Client: What is the target, and where does the binder sit on it?

Consultant: The target is adenylate kinase from the Parcubacteria group, possibly one domain of it. The site combines helices and loops, with hydrophobic patches among several arginines. The structures we discuss are computed, and every effect on binding is a model's prediction rather than a measurement.

Client: Here is the target sequence: MRLIIFIGPIGSGKGTQAEVVAKKFGLIHIETSKLLEKKFKTADPSDKKMVEQKALWHAGILNDPSWVTEVLLDEAKKIAGEGKGMALSASPRTLFEAEKEIPVFEETYGRDNIFVFNIALSEAESIKRNSGRRICEKNRHPIPNFPEFKDLKICPEDGSKLITRALDNPETIKIRYQEYLNRTEPILNYLNGRGYNILKINGEQPIEKVSEDILKNFND

And here is the starting 66-residue minibinder: QARLEDFPDRIVVQVYDEEDGQFTFRSKKSDLKNSAEARKQALAIAEAIADSPETAEKLKKLLEEQ

Co-folded model of the target and the binder:
């Protein structure tokens, strides 16, 4: 029963790799937006906090980070109680989140069942991959901004239409990469200080090669 | 999703991205007044958060005041 955490900057492919290992090992790939959407659909109207957060979600306003962390941790406990592993690519995002989440994950999954991958990617490659990229509407599969994909009209994975995001502009990508270095990357030092062997992966490879490098750390 | 905090000397804009989670843009108001690069970055953020229209409008108004 594994918990696999992927840490890396925008464009590193950490979400794609989380999905790959989740399918390979029968893990639950937690995607925060889908988790929140599910919770909002089944929300008790008398739960005042849930109703407040649902309203923020629909207005495009950031949900309370502490509440989101609690929702994630409750879901992790439920998944572990069902005997299932997890793959994470969007949490923890900050040292504050890691300090709250990692002790709970250790109690829930056991330290020896937690694996941490650092998918390395340069700023230049992150900008190149993400500037003007398209993603699929249904599952947010990225379509890299390469000439061989310029004529694609639908996602080859799920058939949904391709959209662009305003967030995928060069200036925003630079800010997001610097935020990763300032807020997210320090999590690796925290985890190393707790005794985790951080498995560093070269993210500047084709998706399949990155997957091969990740999977060879498991004897399945 | 986005949130803007307007301090006397600076602004802080928090933006949620499903792939990376949350990221933060910070700028001194003096830089927004005096630096073309700081203004360019702030405008790029304002355009990127159009799906949070109240936050985007607040940021654009702050840039006009500088």
């Amino acid at each position: 029963m594994r918990l696999i955490i992927f840490i890396g900057p925008i464009g590193s492919g950490k979400g794609t790799q989380a999905e790959v290992v989740a399918k390979k090992f029968g893990l639950i790939h937690i995607e925060t937006s889908k988790l929140l959407e599910k919770k909002f659909k089944t929300a008790d109207p008398s739960d005042k906090k849930m109703v407040e957060q649902k309203a923020l979600w629909h207005a495009g306003i950031l949900n309370d980070p502490s509440w989101v962390t609690e929702v994630l941790l409750d879901e992790a406990k439920k998944i572990a109680g069902e005997g299932k592993g997890m793959a994470l690519s969007a949490s923890p995002r900050t040292l504050f989140e890691a300090e709250k989440e990692i002790p709970v994950f250790e109690e829930t999954y056991g330290r020896d069942n937690i694996f941490v991958f650092n998918i390395a990617l340069s700023e230049a490659e992150s900008i190149k991959r993400n500037s003007g990229r398209r993603i699929c509407e249904k599952n947010r599969h990225p379509i890299p901004n390469f000439p061989e994909f310029k004529d694609l009209k639908i996602c080859p994975e799920d058939g949904s239409k391709l959209i662009t995001r305003a967030l995928d502009n060069p200036e925003t990508i630079k800010i997001r990469y610097q935020e990763y270095l300032n807020r997210t990357e320090p999590i690796l030092n925290y985890l190393n200080g707790r005794g985790y062997n951080i498995l560093k992966i070269n993210g500047e490879q084709p998706i399949e090669k990155v997957s091969e490098d990740i999977l060879k750390n498991f004897n399945d | 999703q986005a949130r803007l905090e307007d301090f006397p000397d600076r602004i802080v804009v928090q933006v949620y991205d499903e792939e990376d989670g949350q990221f933060t843009f910070r700028s001194k108001k003096s830089d927004l007044k005096n630096s073309a690069e700081a203004r360019k970055q702030a405008l790029a953020i304002a355009e990127a958060i159009a799906d949070s229209p109240e936050t985007a409008e607040k940021l654009k108004k702050l840039l006009e005041e500088q």

What happens with D17V+A44R?

Consultant: The binder's D17, in the loop between its second and third strands, forms salt bridges with target R165 and R176 and lies against L167. Binder A44, on the second helix, touches target E171. This pair is expected to reduce affinity greatly, and no reliable complex emerges. Valine cannot pair with the arginines, and arginine may be too large at position 44, but either change could be responsible. We keep the starting sequence as the working design.

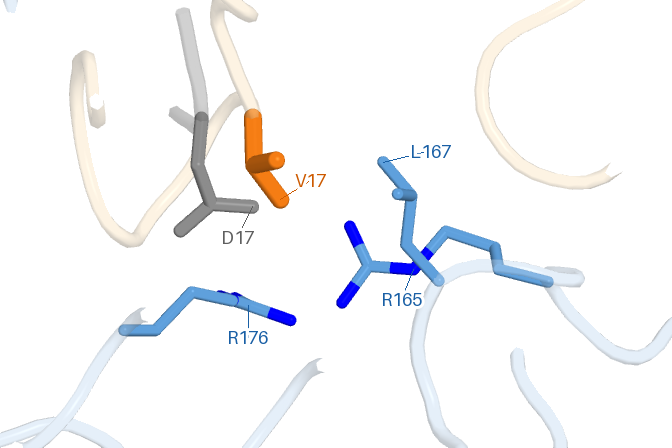
D17V beside target R165, L167 and R176, with the old side chain gray, the new one orange and target residues blue. Only one of the repeated predictions is pictured each time, with dashes for its possible hydrogen bonds; the description keeps to bonds found in a majority of the models.

Client: What about V15P+E18P?

Consultant: Binder V15, on the second strand, grazes target L167. Binder E18, in the loop, hydrogen bonds to target S33 but sits near the like charge of E31. The design is expected to be a far weaker binder, with no dependable placement, so we drop it. Proline lacks the backbone NH used in strand pairing, which could matter at position 15, though this design alone cannot separate the changes.

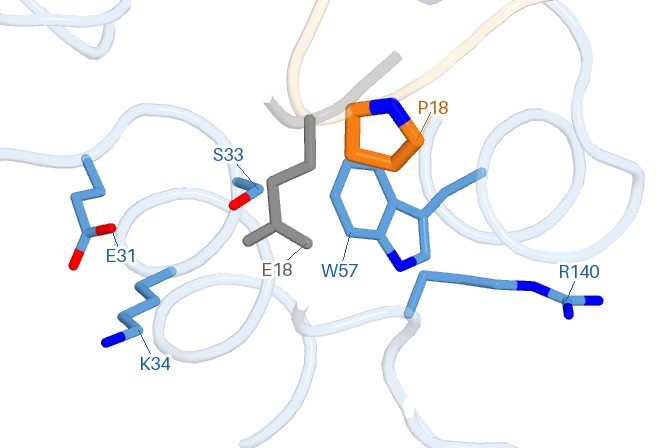
E18P with target E31, S33, K34, W57 and R140.

Client: And A2G+F25D?

Consultant: Binder A2, on the first strand, makes a backbone hydrogen bond with target G60, while binder F25, on the third, rests on target I175. A large drop in affinity is expected, and the binding position becomes uncertain. Glycine may loosen the strand, and aspartate puts a charge where a ring covered a hydrophobic side chain. Either could be to blame, and neither is kept.

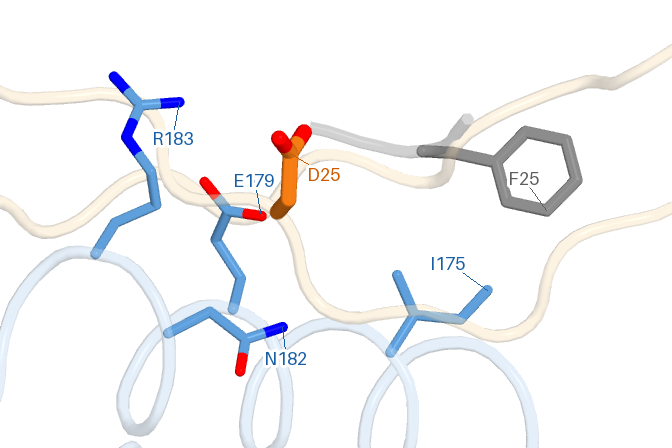
F25D, laid onto the earlier design's pose, with target I175, E179, N182 and R183.

Client: How does D17E+A48M fare?

Consultant: Binder D17 bridges target R165 and R176, and binder A48, on the second helix, fits against target A166 and L167. We again expect a much weaker binder, without a trustworthy pose, and discard it. Glutamate keeps the charge but reaches farther, while methionine needs more room than alanine. One or both may fit poorly.

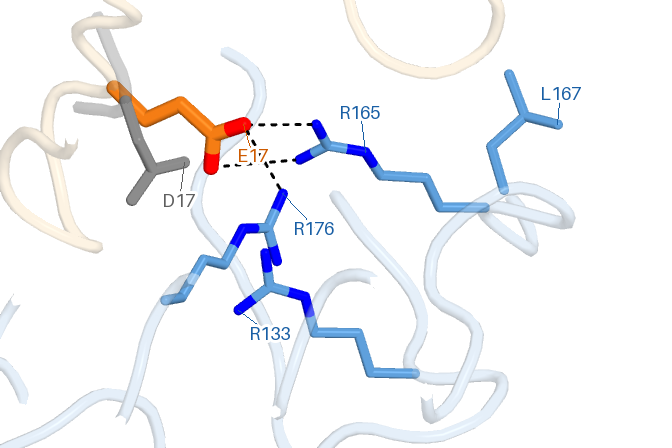
D17E with target R133, R165, L167 and R176.

Client: What does V15I do?

Consultant: Binder V15 only brushes target L167. Affinity is expected to stay about the same. Isoleucine brushes L167 too, so its extra carbon apparently adds little. Nearby, binder D20 gains a backbone hydrogen bond to target R93 as binder Q22 loses its packing there. Valine stays.

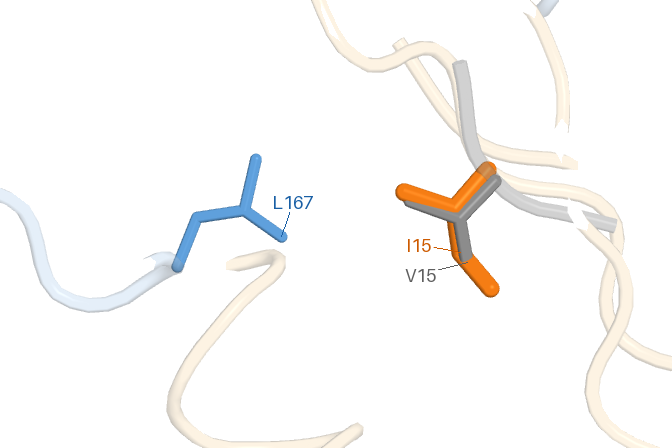
V15I next to target L167.

Client: And E18P by itself?

Consultant: It removes the binder glutamate that bonds to target S33 and lies near E31. This change is expected to enhance affinity, and it enters the working design. Proline only skims target S33 and R140, but binder E19 gains a salt bridge with R140, and binder V15 settles against target L167. Binder Q1, A2 and Y16 lose contacts with target W57, G60 and L62, respectively. Stiffening the loop or relieving repulsion may outweigh those losses. The result also points to V15P as the likely trouble in the earlier pair.

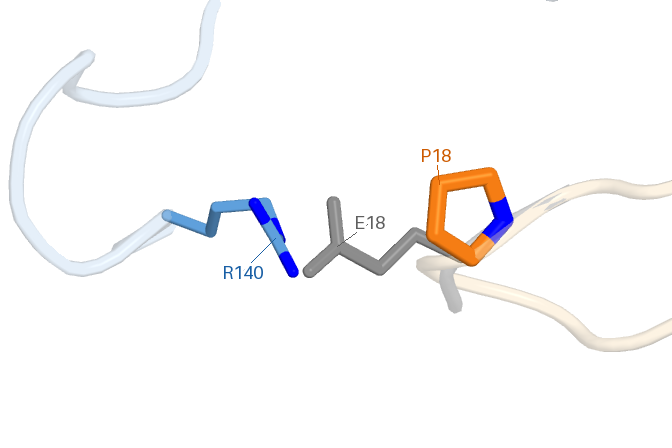
E18P near target R140, with the old binder laid onto the new pose.

Client: From there, what about V15F?

Consultant: Binder V15 now packs against target L167. With phenylalanine, the design is expected to be a weaker binder, so valine remains. The ring reaches L167, I175 and R176, but the binder's loop rearranges its contacts. D20 trades its salt bridge with target R165 for one with R176, E19 leaves R165, and D17 ends up near the negative target D168. The added bulk may disturb the loop more than the extra packing repays.

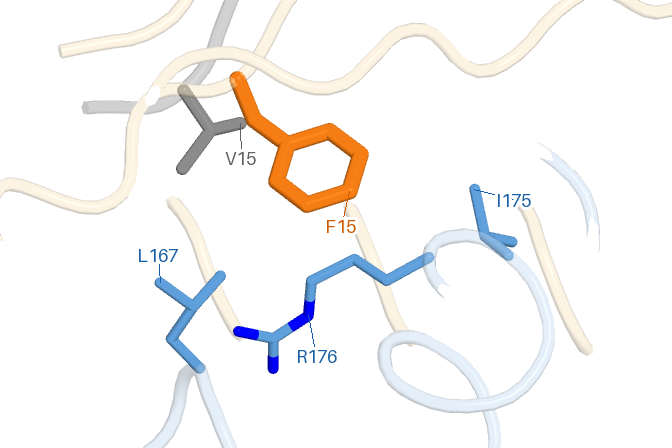
V15F with target L167, I175 and R176.

Client: What happens with F23Y?

Consultant: Binder F23, on the third strand, nestles among target L167, T172, I175 and R176. Adding the hydroxyl is expected to reduce affinity sharply, and we leave it out. Tyrosine keeps L167 and R176 and touches E179, but loses T172 and I175. Binder E19 also loses target R140 and R165, although binder A2 regains its bond to target G60. The pocket probably accommodates the polar tip poorly, shifting the ring and the loop.

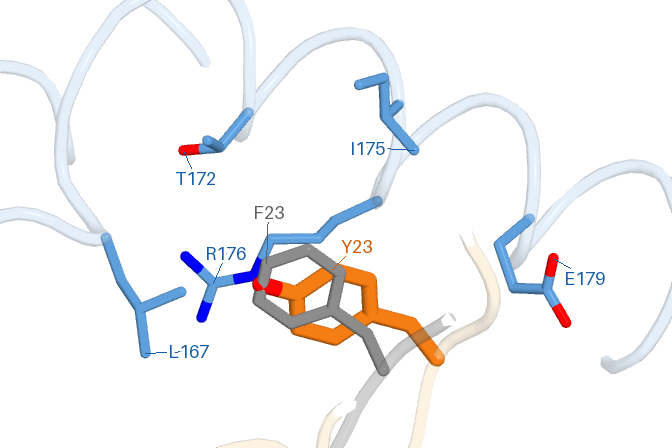
F23Y with target L167, T172, I175, R176 and E179.

Client: And G21Q?

Consultant: Binder G21, in the loop, hydrogen bonds through its backbone to target R176. Weaker binding is expected, so glycine stays. Glutamine preserves that bond and adds others to target R93 and the backbone of A90. However, binder V15 loses its packing on target L167, and binder D20 swaps a backbone bond to R176 for a salt bridge. The contacts don't clearly explain the result; the turn may need a shape that glycine adopts more easily.

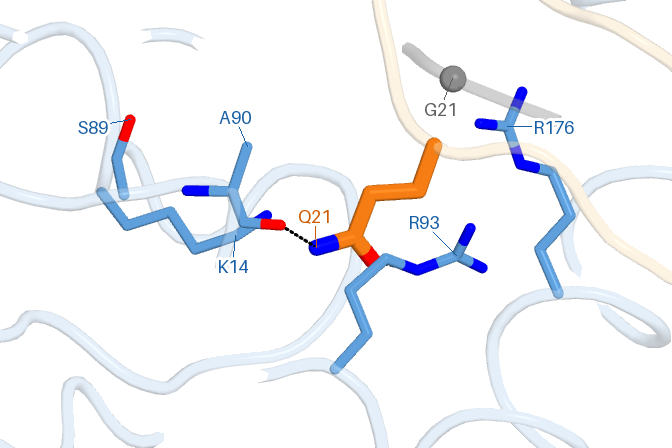
G21Q with target K14, S89, A90, R93 and R176.

Client: What about R3Q+D17E?

Consultant: Binder R3, on the first strand, has only a glancing contact with target I61, while binder D17 pairs with target R165 and R176 and touches L167. This is expected to be a far weaker binder, with no convincing complex, and it is dropped. D17E is the natural suspect, since both designs containing it fare badly, but it has not appeared alone.

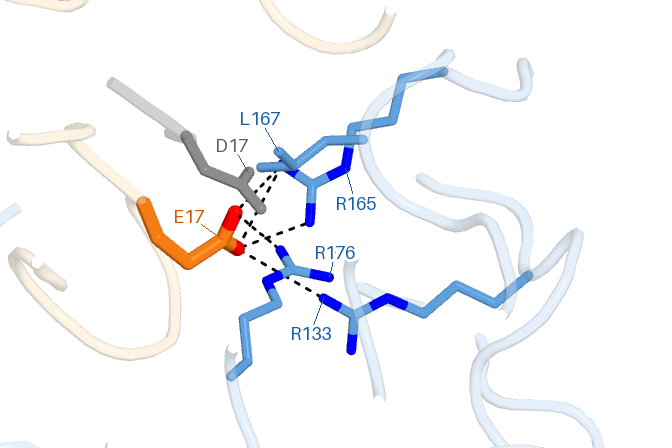
D17E among target R133, R165, L167 and R176.

Client: How about Q14N+Y16Q?

Consultant: Both are on the binder's second strand. Q14 rests on target L62, and Y16 makes only faint contact with target W57 and L167. Together the changes are expected to enhance affinity, and both join the working design. N14 just grazes target G60 and L62, while Q16 packs against W57 and G60 and hydrogen bonds to the backbone of I61. A flexible amide plausibly suits this exposed backbone better than a ring, though the credit belongs to the pair.

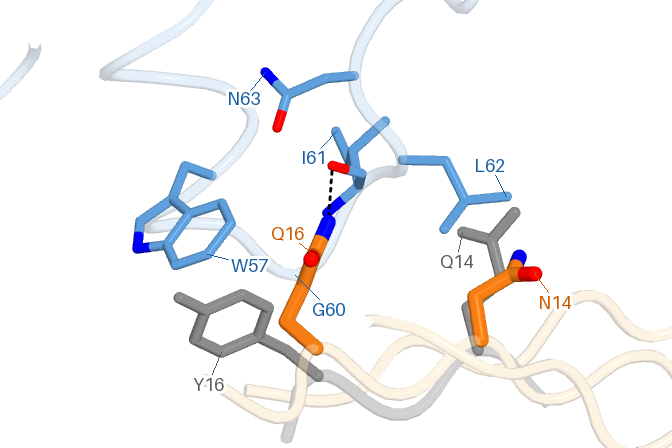
Q14N+Y16Q with target W57, G60, I61, L62 and N63.

Client: What does R26Q do?

Consultant: Binder R26, on the third strand, lies near another positive charge, target R183. Affinity is expected to be essentially unchanged. Glutamine makes no lasting target contact, and the repulsion it removes was probably minor. We retain arginine.

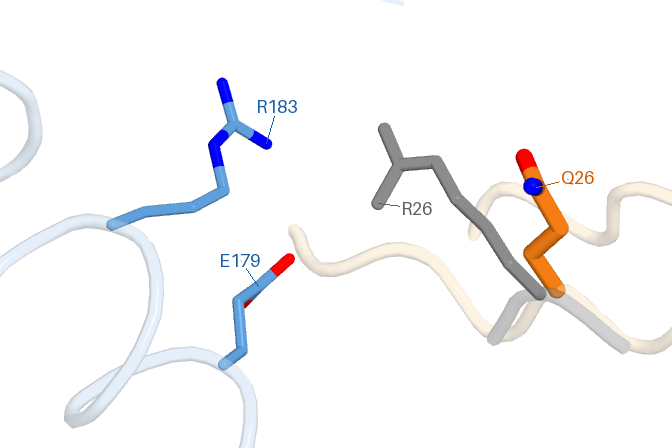
R26Q near target E179 and R183.

Client: And Q1Y+A2L?

Consultant: At the binder's N-terminus, Q1 leans on target H58, and A2 lightly touches target G60. The pair is expected to reduce affinity severely, leaving no reliable pose, and is not kept. Both side chains grow, so either might crowd the target or disturb the binder's first strand.

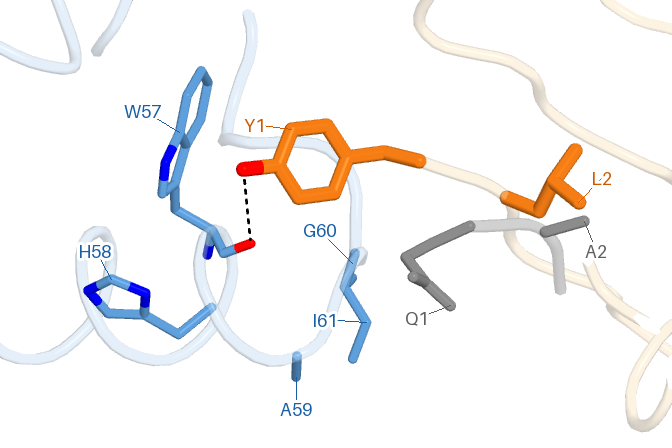
Q1Y+A2L with target W57, H58, A59, G60 and I61.

Client: What about A2L alone?

Consultant: That replaces only the binder alanine grazing target G60. It too is expected to be a much weaker binder, with uncertain placement, so alanine stays. A2L is thus enough to account for the previous result, leaving Q1Y's effect unknown. So light a contact explains little; leucine may lack room, either against the target or within the binder.

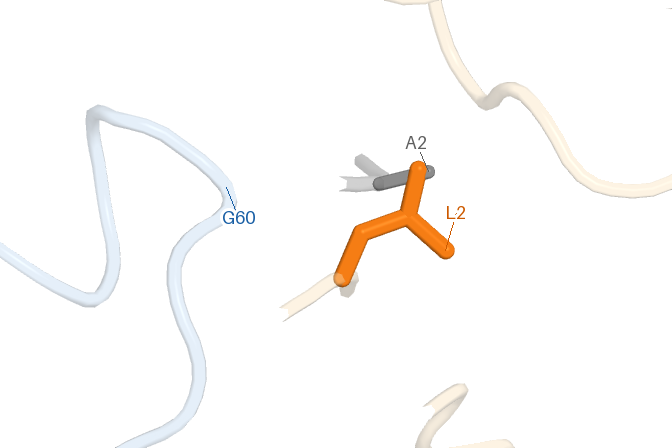
A2L beside target G60.

Client: What happens with P18E?

Consultant: In the working design, binder P18 makes backbone hydrogen bonds to target S33 and R140. Restoring glutamate is expected to reduce affinity, so proline remains. E18 forms a salt bridge with R140, but those backbone bonds disappear. Both directions of this swap favor proline, which suggests loop shape matters more here than another charge pair.

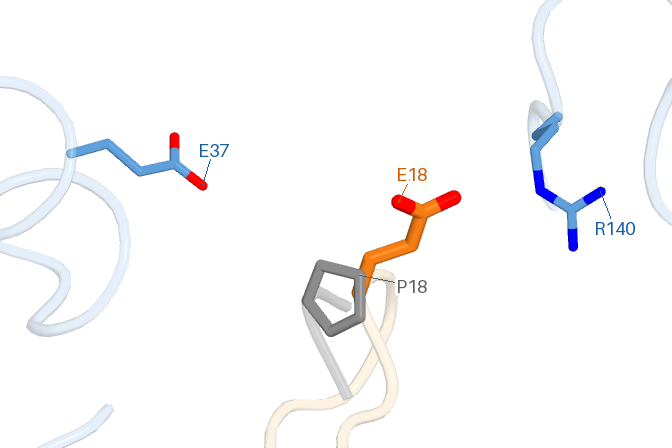
P18E with target E37 and R140.

Client: And R3A?

Consultant: Binder R3 now packs against target I61. With alanine, the design is expected to be a stronger binder, and we keep the change. A3 still touches I61, while binder N14 gains a hydrogen bond to the backbone of target G60, and binder Q16 gains one to target N63. Removing the long side chain may let those amides settle into place. Arginine's being dispensable also adds to the suspicion of D17E in R3Q+D17E.

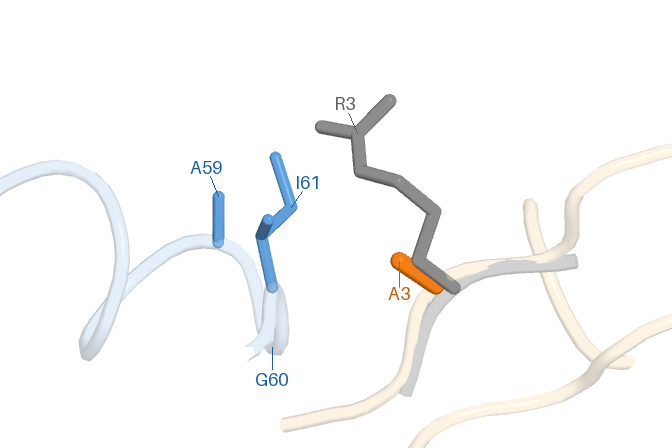
R3A with target A59, G60 and I61.

Client: Which design is best overall?

Consultant: The one carrying R3A+Q14N+Y16Q+E18P. It is expected to be a far stronger binder than the start, and its interface is predicted with confidence. Its sequence is: QAALEDFPDRIVVNVQDPEDGQFTFRSKKSDLKNSAEARKQALAIAEAIADSPETAEKLKKLLEEQ

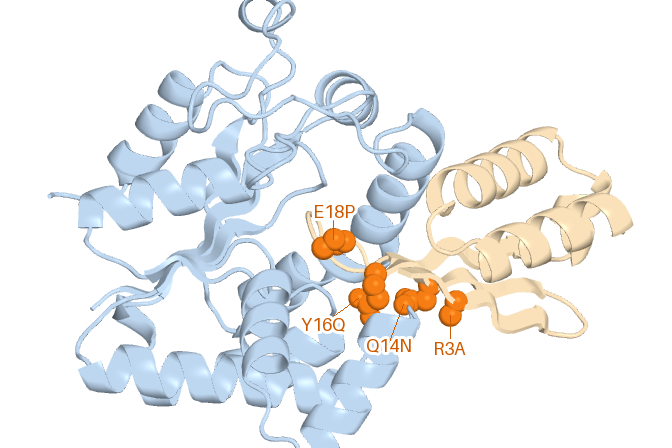
The whole final complex, with the target pale blue, the binder pale orange and side chains that differ from the start as orange spheres.

Client: So what does this target want from a binder?

Consultant: The predictions favor an acidic loop among the target's arginines. Binder D17 pairs with R165 and R176, E19 with R140, and D20 with R133 and R165. Proline at 18 and glycine at 21 appear to support that loop's shape.

Beside it, they favor well-fitted hydrophobic side chains. Binder F23 sits among target L167, T172, I175 and R176, with valine or isoleucine at 15 facing L167. Binder F25, I45 and A48 extend that patch, and K40 pairs with target E171, though none of these four was changed alone. Along target W57 to N63, the favored binder residues are alanines at 2 and 3 and amides at 14 and 16.

They argue against tyrosine at binder position 23, leucine at 2, glutamine at 21, and phenylalanine or probably proline at 15. Replacing D17 also looks risky, though that evidence comes only from paired changes. Extra contacts at one position do not ensure better predicted affinity, especially when the loop's other contacts shift.